# An antibody Fv against a Methanosarcinales lipoate–protein ligase

The starting design was an antibody Fv modelled against a lipoate–protein ligase from Methanosarcinales, with its VH loops over the target's strands and an adjoining helix and loop, and its VL loops alongside. All structures and binding effects described here were computed, and none was measured.

Target sequence, possibly a single domain: MSRRIGLYKSRGGLIRCEVTLDRDRIRDIILSGDFFLYPEDALIHVTDALYGLSIRSREALVRAIENVYAEYGIISPGCEPADFVSAIRDAIKEENEGVTGEWMSGV

Starting Fv: VH: EVQLLESGGRLVQPGGSLTLSCAASGFTFSNYAMSWLRQAPGKGLEWVSGINWRNGRPYYAASVKGRFTISRDNSKNTLYLQMNSLTADDTAVYYCAKNGDDLEQFSYFDYWGQGTLVTVSS VL: DIQMTQSPSTLSASVGDRVNITCRASQSVLDDLAWYQQKPGKAPKFLMYKASNLNTGVPSRFSGSGSGTEFTLTISSLQPDDFATYYCQHTLIAPLTFGQGTKVEIK

A model of the two together, with the target as the first chain:
């Protein structure tokens, strides 16, 4: 399984995503960059919510991170759950075989 | 052969506590997310709680969040449900269920236990 | 949370009839939809996943269709063993909600 790298510049800093997929599911993921997350262990909770999750639904990925934000009271100035998903989608965009319109921006 | 065996269901008073256990065999338990489901008498199925394989991250239905705690012991191939602050609405048969695919957080349930009855009544 | 609604709640049919059971989701669940059969006093039996993929050993008279928000379970020629209650369930993201069930009864 090959590691893929994506980037997204949020208002609160650059988000870098390294992801490995098993078919359409996240096998492994590392989020890094210039963003700030509080409390100290927030990033661990975000990545734990993403392991084994399908990449087929942008909305489900965002919802998974939003639920973690609510559960742990996560604060991230200038960085939102959707910004992490944008980095994930940037990492996997060449992997999306067969349907370009499926992940069309702006829909 | 995959087998799931629930135990611990009994009569408890409102406000009481109870721990359910599910003994698992016939598959690599540590690779699968597991769930508890329930069915009140004469009612439909309800997903109650799930737990992933990696770090034991738990998930809960709104109806039980804050009152129930799911856990697992991979060395014993056992799934647990600690139930606190029980009410009459928690009266149900509780099922242990296995995700159909390994290394998935959310999946269909291909194997179910026989269920264990929890009754919450004065 | 995603709500799942089945119709009809109860269906009376004769052996040999074609039976359709509908399941609707309050928002898209893609094809992440499972079906189960349950007989009185027994645990649910897994029938199919991903809306249309039959579990091993399920008779070919069972089929499934749909995606997004509307799904159908079809029994092409009802047999005596098929009188039971049927449940749909989405498997997109927790909570993994079920439909309320459809009871198929002998006419």
């Amino acid at each position: 399984m090959s590691r893929r790298i994506g980037l997204y510049k949020s208002r609160g800093g650059l988000i870098r995503c390294e992801v490995t997929l098993d078919r359409d599911r996240i096998r492994d993921i590392i989020l890094s960059g210039d963003f700030f997350l509080y409390p100290e262990d927030a990033l661990i909770h975000v990545t734990d919510a993403l392991y084994g999750l399908s990449i087929r639904s942008r909305e489900a990925l965002v919802r998974a991170i939003e639920n973690v934000y609510a559960e742990y009271g996560i604060i991230s100035p200038g960085c939102e759950p959707a910004d992490f998903v944008s980095a994930i989608r940037d990492a996997i965009k060449e992997e999306n075989e067969g349907v370009t319109g499926e992940w069309m921006s702006g829909v | 052969e995959v087998q799931l065996l629930e135990s611990g269901g009994r009569l408890v008073q409102p406000g009481g506590s109870l721990t359910l256990s599910c003994a698992a065999s016939g598959f690599t338990f540590s690779n699968y997310a597991m769930s508890w489901l329930r069915q009140a008498p004469g009612k439909g199925l309800e997903w109650v709680s799930g737990i992933n394989w990696r770090n034991g991250r738990p998930y809960y239905a709104a109806s039980v969040k804050g009152r129930f705690t799911i856990s697992r012991d991979n060395s014993k191939n056992t799934l647990y449900l600690q139930m606190n602050s029980l009410t009459a609405d928690d009266t149900a048969v509780y099922y242990c269920a296995k995700n159909g695919d390994d290394l998935e957080q959310f999946s269909y349930f291909d194997y179910w236990g026989q269920g264990t009855l929890v009754t919450v009544s004065s | 949370d995603i709500q799942m609604t089945q119709s009809p709640s109860t269906l009376s049919a004769s052996v040999g009839d074609r039976v359709n059971i509908t399941c609707r989701a309050s928002q898209s669940v893609l094809d992440d939809l499972a079906w189960y059969q349950q007989k009185p006093g027994k645990a649910p039996k897994f029938l199919m996943y991903k809306a249309s993929n039959l579990n091993t050993g399920v008779p070919s008279r069972f089929s499934g269709s749909g995606s997004g928000t509307e799904f159908t379970l079809t029994i092409s020629s009802l047999q005596p063993d098929d009188f039971a209650t049927y449940y749909c369930q989405h498997t997109l993201i927790a909570p993994l909600t079920f439909g309320q069930g459809t009871k198929v009864e002998i006419k």

Numbering runs sequentially along each chain. Binder residues carry a VH or VL prefix, and all others belong to the target.

In CDR-H2, VH W53 lay against G52, VH R54 and VH N55 hydrogen-bonded to Y51 and D48 respectively, and VH R57 formed a salt bridge with E71. In CDR-H3, VH E104 paired with R25, VH Q105 hydrogen-bonded to the backbone of D48, A49, Y51 and G52, and VH F106 touched L53. VL L30, VL D31 and VL D32 gathered around R56, while VL K50 sat near the like charges of R25 and R56. VL L92 rested on A60, and VL I93 on A60, R63 and A64.

Each trial was built on, and compared with, the best design up to that point, called the working design.

## Trial 1: VH R54W and VH E104Q

With VH R54W and VH E104Q introduced, binding was predicted to weaken greatly. The arginine had hydrogen-bonded to Y51 and the glutamate had paired with R25, but the variant could not be placed reliably. Either lost charge, or the bulk of tryptophan, could have been responsible. The starting design stayed.

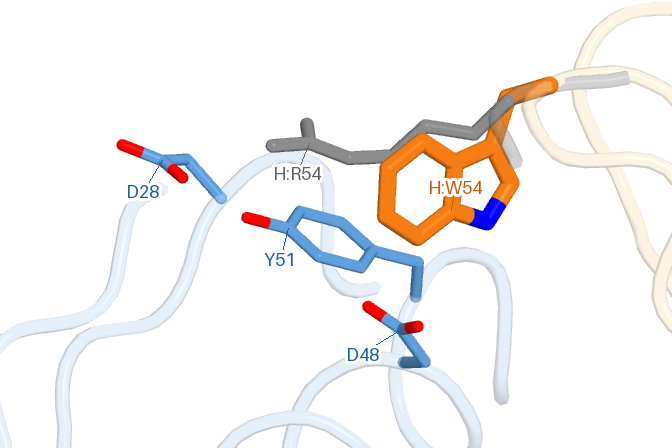
VH R54W near target D28, D48 and Y51, with the old side chain gray, the new one orange and target residues blue. Throughout, dashed lines are the polar contacts of just the one model drawn; the text goes by what most predictions agree on, which may be fewer bonds.

## Trial 2: VH A33T and VH L103A

After VH A33T and VH L103A, predicted affinity was higher, and both entered the working design. VH position 33 made no lasting contact before or after. In CDR-H3, the leucine had only grazed R27 and G52, whereas alanine settled against D22.

VH R54 exchanged its Y51 hydrogen bond for one to the R27 backbone and a salt bridge with D28, and VH D101 paired with R23. VH Q105 lost its D48 bond and its packing on Y51. The smaller side chain may have let the loops reseat, although neither change was tested alone.

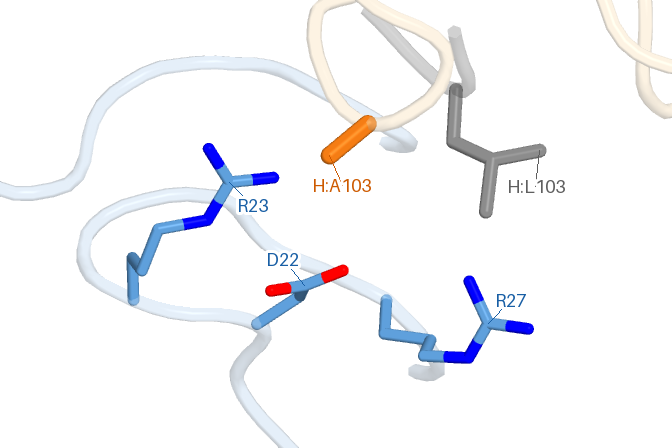
VH L103A with target D22, R23 and R27.

## Trial 3: VH Q105M and VL D31T

The variant carrying VH Q105M and VL D31T was expected to bind far less well and was dropped. No dependable pose emerged. Methionine lacks the amide with which glutamine had bonded to the A49 and Y51 backbone, and threonine cannot replace the aspartate's salt bridge with R56. Either loss might explain the result.

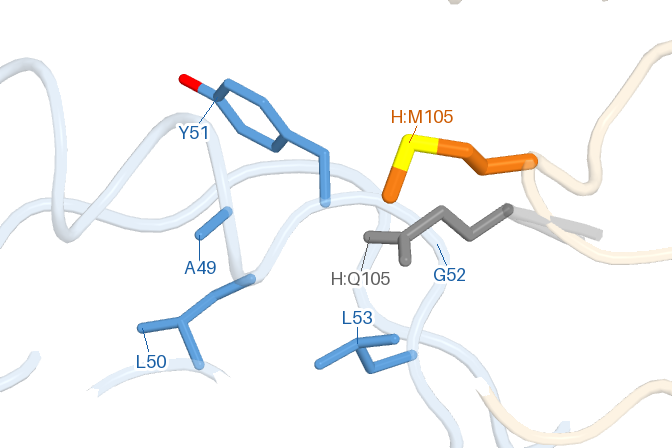
VH Q105M beside target residues A49 to L53.

## Trial 4: VH Y59L

For VH Y59L, the computed effect was a large decrease in binding, so tyrosine stayed. This CDR-H2 residue had only brushed D48 and A49, yet with leucine the complex could not be modelled with confidence. Such light contacts do not explain the loss; perhaps the ring supported neighbouring loops.

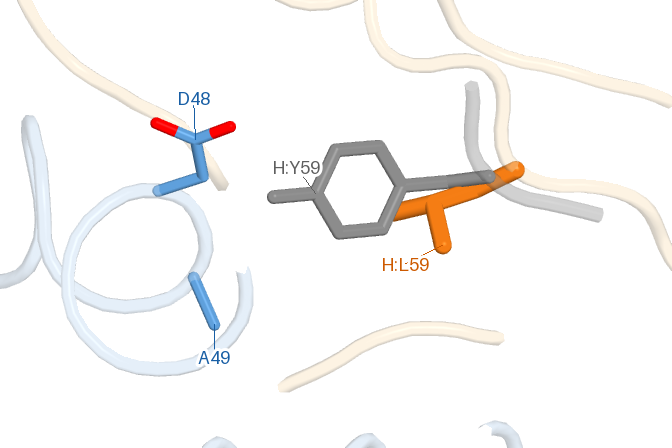
VH Y59L near target D48 and A49.

## Trial 5: VH R57N and VH E104Q

Introducing VH R57N and VH E104Q sharply weakened predicted binding, and neither was kept. The arginine had lain across D48 and A49 and paired with E71, while the glutamate had paired with R25. The variant had no reliable pose, plausibly because neutral amides cannot form those salt bridges.

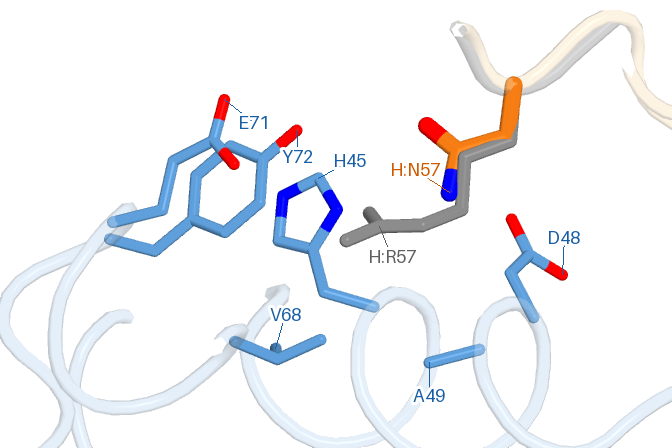
VH R57N with target D48, A49, E71 and their neighbours.

## Trial 6: VH Y59G and VH D101G

After VH Y59G and VH D101G, modelled affinity was much lower, and both were discarded. The glycines removed the ring near D48 and A49 and the charge facing R23, and the pose became uncertain. Since replacing VH Y59 alone had already been costly, the lost salt bridge need not have been the cause.

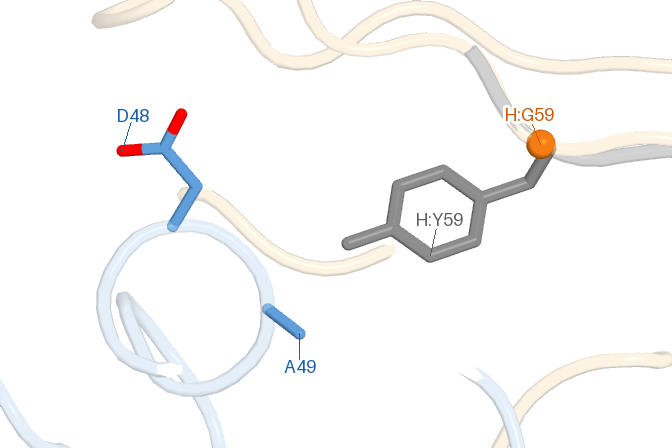
VH Y59G laid onto the earlier design's pose, near target D48 and A49.

## Trial 7: VH N55T and VH D101Y

The variant with VH N55T and VH D101Y was predicted to bind about as well as the working design, which stayed unchanged. Threonine lay against D48 and Y51 without the asparagine's hydrogen bond to D48, and tyrosine rested on R23 in place of the salt bridge.

Elsewhere, VH W53 and VH F106 regained contact with G52 and L53, and the VH D102 backbone bonded to R23. The contacts of VH R57 with D48, VH A103 with D22 and VH Q105 with A49 lapsed. Gains and losses apparently balanced.

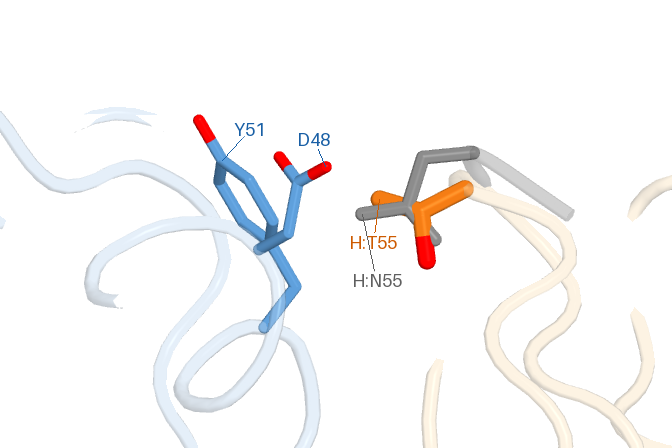
VH N55T with target D48 and Y51.

## Trial 8: VL L30T

The computed effect of VL L30T was an increase in binding, and it joined the working design. Leucine in CDR-L1 had simply leaned on R56. Threonine kept that contact and added a hydrogen bond, so a short polar side chain seemed to suit this charged loop. VL K50 also gained a salt bridge with D24 and VL L92 reached S57, while VH R57 left D48. The new hydrogen bond was absent from later models, so it may not be the whole explanation.

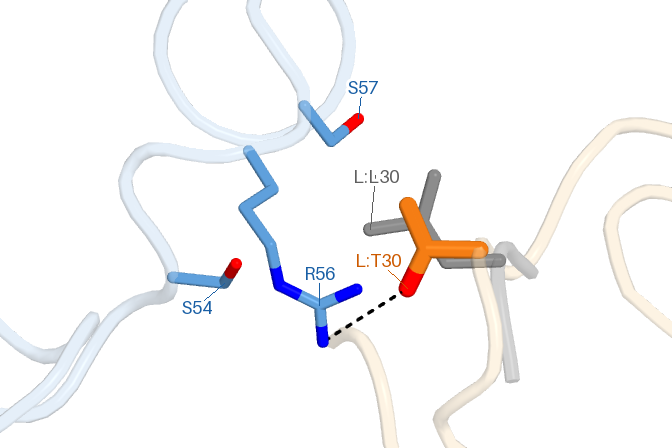
VL L30T with target S54, R56 and S57.

## Trial 9: VH N52Q and VH D102S

With VH N52Q and VH D102S introduced, binding was predicted to improve, and both were carried forward. The longer glutamine skimmed D48 as well as Y51, which asparagine had just reached. VH position 102 had no persistent contact in either form. These contacts hardly account for the gain, though removing a negative charge from CDR-H3, which lay near D22, could have helped.

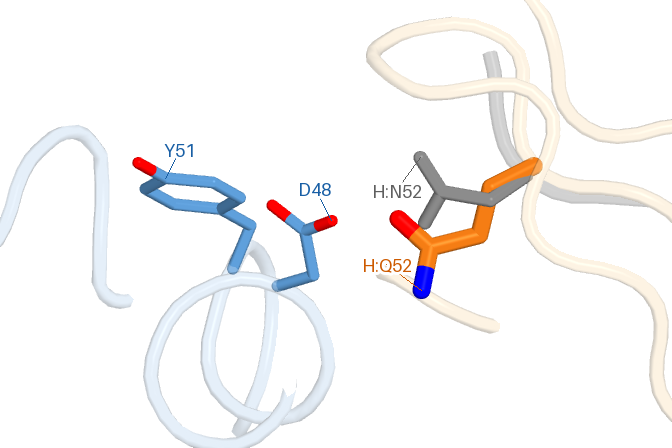
VH N52Q near target D48 and Y51.

## Trial 10: VL L92G

After VL L92G, predicted affinity was lower, and leucine was retained. It had covered A60 from CDR-L3, whereas glycine only grazed L53. The salt bridge between VL K50 and D24 also disappeared. A hydrophobic side chain on this helix probably helped to seat VL.

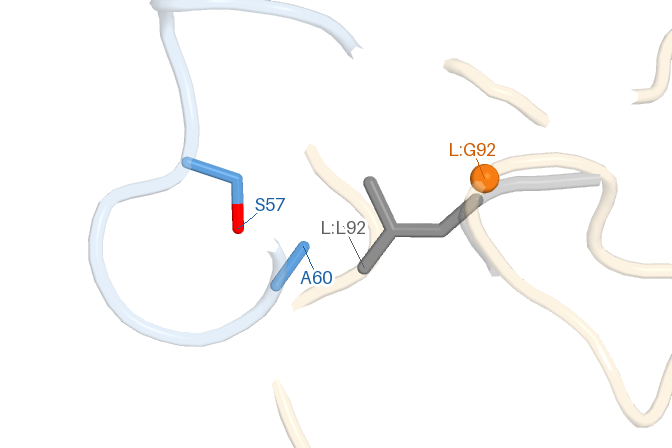
VL L92G with target S57 and A60.

## Trial 11: VL I93L

The VL I93L variant was expected to bind about as well as the working design and was not adopted. Isoleucine had spanned A60, R63 and A64, while leucine lay against L53 and R63. The patch seemed to accept either shape of a hydrophobic side chain this size.

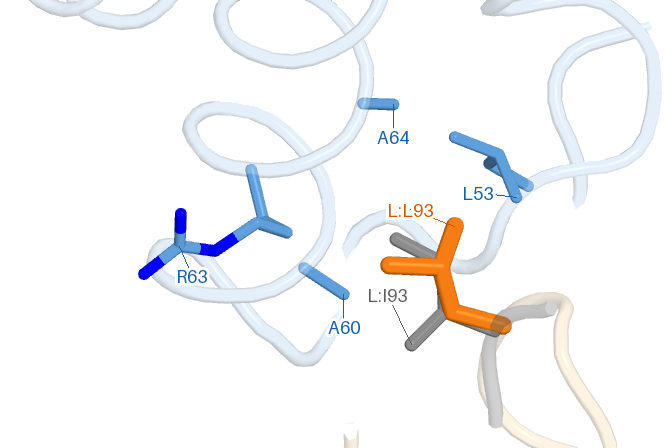
VL I93L with target L53, A60, R63 and A64.

## Trial 12: VH R54N and VH A103S

For VH R54N and VH A103S, the computed effect was a decrease in binding, and neither was kept. Asparagine only brushed Y51, giving up the arginine's bonds to D28 and the R27 backbone. Serine sat against D22 as alanine had. That points to the arginine as the likelier loss, without isolating it.

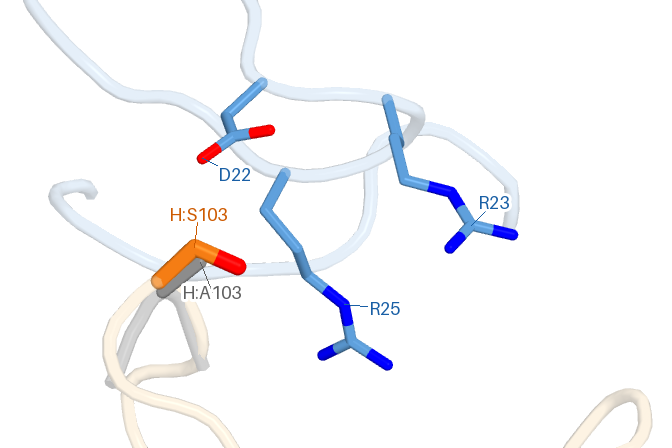
VH A103S with target D22, R23 and R25.

## Trial 13: VH Q52N and VH A103F

Introducing VH Q52N and VH A103F greatly weakened predicted binding, and the working design stood. The restored asparagine grazed Y51 but no longer D48. Phenylalanine lay on R27, away from alanine's place at D22. The ring may have been too large for that spot, although the reversion could also have contributed.

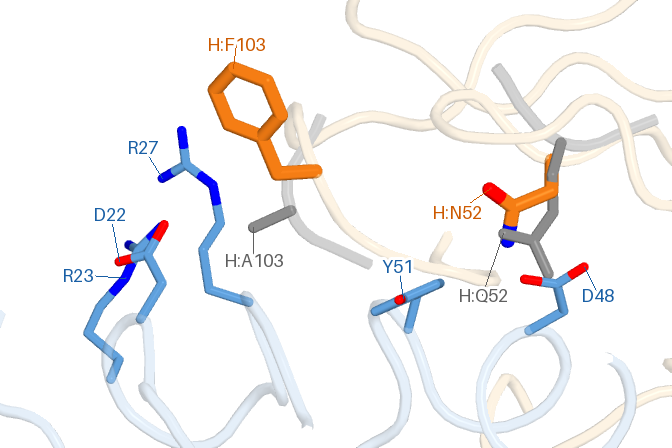
VH A103F and VH Q52N with target D22, R23, R27, D48 and Y51.

## Trial 14: VH Q105W

After VH Q105W, modelled affinity was far lower, so glutamine stayed. Tryptophan still touched G52 but lost L53 and the backbone hydrogen bonds to A49, Y51 and G52. VH E104 picked up R23 while approaching the like charge of D24, the VL T91 backbone bonded to R25, and VL I93 left R63. As with methionine, hydrophobic bulk seemed a poor substitute for an amide against exposed backbone.

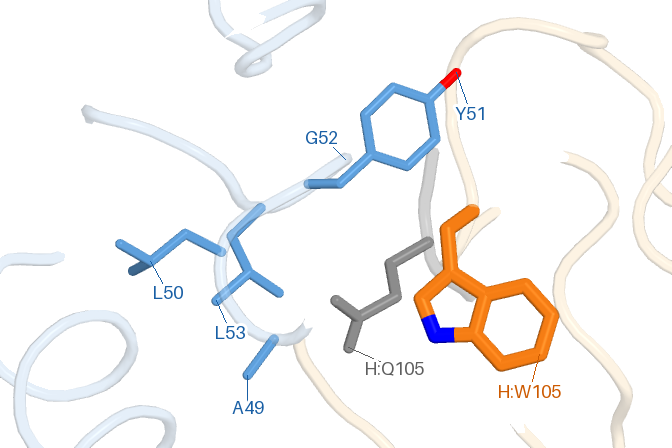
VH Q105W beside target residues A49 to L53.

## Trial 15: VH N55I and VL I93T

The variant with VH N55I and VL I93T was predicted to bind much less well and was set aside. Isoleucine stayed against D48 without the asparagine's backbone hydrogen bond, although VH Q52 now made one. Threonine lost hold of A60, R63 and A64. Because VH N55T had been tolerated in another pairing, the uncovered helix was the likelier cause.

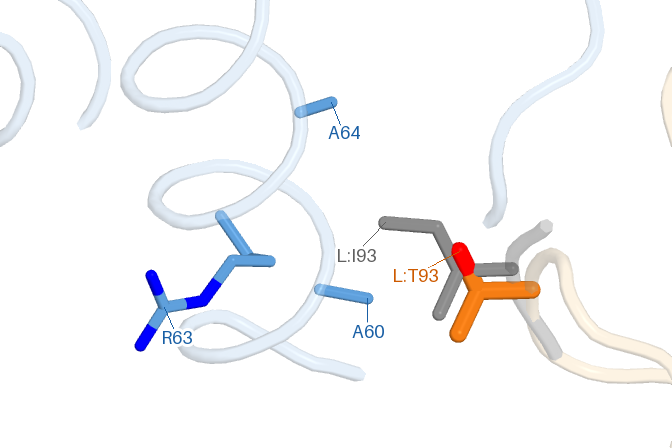
VL I93T with target A60, R63 and A64.

## Trial 16: VL T30G and VL I93V

For VL T30G and VL I93V, the computed effect was a large decrease in binding, and both were dropped. Glycine lost the threonine's contact with R56, and valine only skimmed L53, A60 and R63. The salt bridges from VL D32 to R56 and VL K50 to D24 went too, though VL Q27 bonded to R63 and VH R57 returned to D48. Shortening both side chains probably loosened the grip of VL.

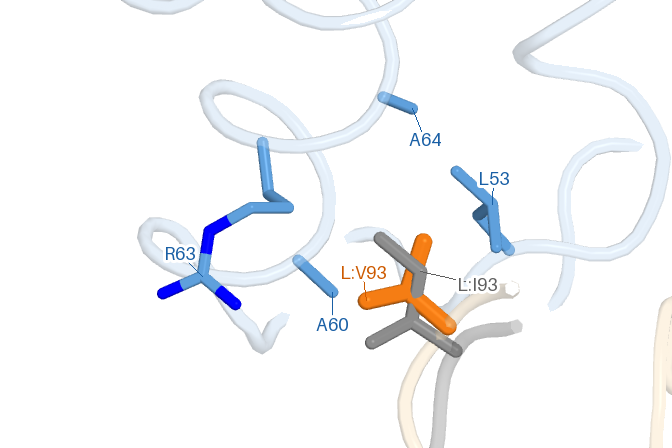
VL I93V with target L53, A60, R63 and A64.

## Trial 17: VH A103L and VL T30D

With VH A103L and VL T30D introduced, binding was predicted to weaken greatly, and neither was retained. Aspartate turned the threonine's contact with R56 into a salt bridge, but leucine only grazed D22, R27 and G52, and VH D101 lost R23. This fitted a preference for a small residue at VH position 103, although crowding another acid beside VL D31 and VL D32 may also have hurt.

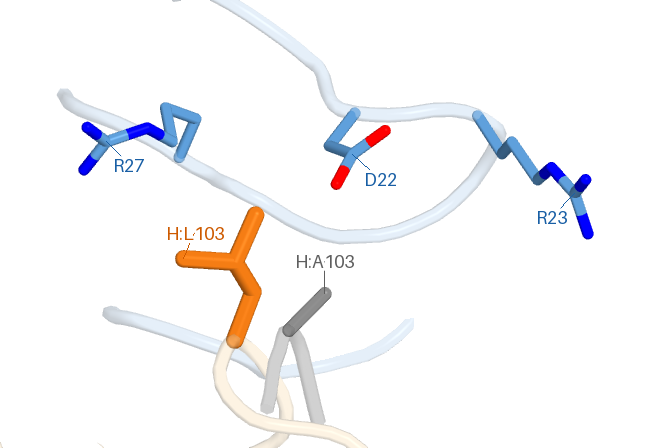
VH A103L with target D22, R23 and R27.

## Trial 18: VH E104K and VL L92V

After VH E104K and VL L92V, predicted affinity was much lower, and the working design remained. No trustworthy pose was found. Lysine put a positive charge where glutamate had paired with R25, and valine shortened the side chain covering A60. Repulsion was a plausible cause, but the changes were not separated.

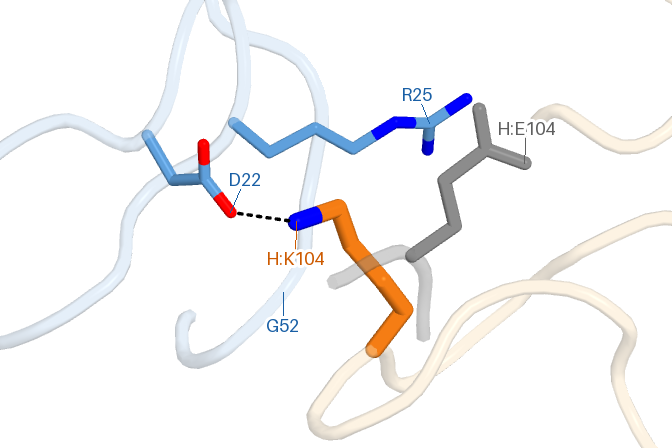
VH E104K with target D22, R25 and G52.

## The final design

The best design overall came from trial 9 and carried VH A33T, VH N52Q, VH D102S, VH L103A and VL L30T. It was predicted to bind far better than the start, with a confidently modelled interface.

Final Fv: VH: EVQLLESGGRLVQPGGSLTLSCAASGFTFSNYTMSWLRQAPGKGLEWVSGIQWRNGRPYYAASVKGRFTISRDNSKNTLYLQMNSLTADDTAVYYCAKNGDSAEQFSYFDYWGQGTLVTVSS VL: DIQMTQSPSTLSASVGDRVNITCRASQSVTDDLAWYQQKPGKAPKFLMYKASNLNTGVPSRFSGSGSGTEFTLTISSLQPDDFATYYCQHTLIAPLTFGQGTKVEIK

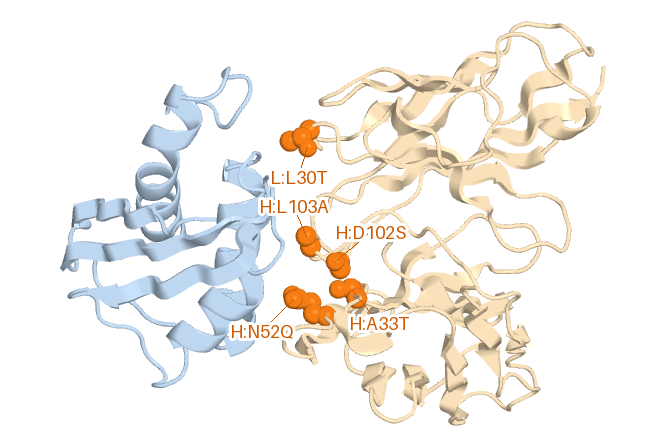
The final complex, with the target pale blue, the binder pale orange and side chains that differ from the start as orange spheres.

## What this target wants from a binder

The predictions favor a glutamine at VH 105 to bond with the target backbone from A49 to G52, and complementary charges around it. VH R54 met D28, VH R57 met E71, VH E104 met R25, and VL D31 and VL D32 met R56. Those charges were only ever changed alongside something else, so their individual worth is uncertain. The polar contacts of VH N55 and VH D101 appeared more negotiable.

They also favor a small residue at VH 103 against D22, threonine at VL 30 beside R56, and tyrosine at VH 59 despite its light contact. On the helix bearing A60, R63 and A64, they favor leucine at VL 92 and isoleucine or leucine at VL 93.

The changes to avoid, on these predictions, are hydrophobic replacements at VH 105, bulk at VH 103, loss of the VH 59 ring, removal or reversal of the charge at VH 104, and shorter side chains at VL 92 and 93.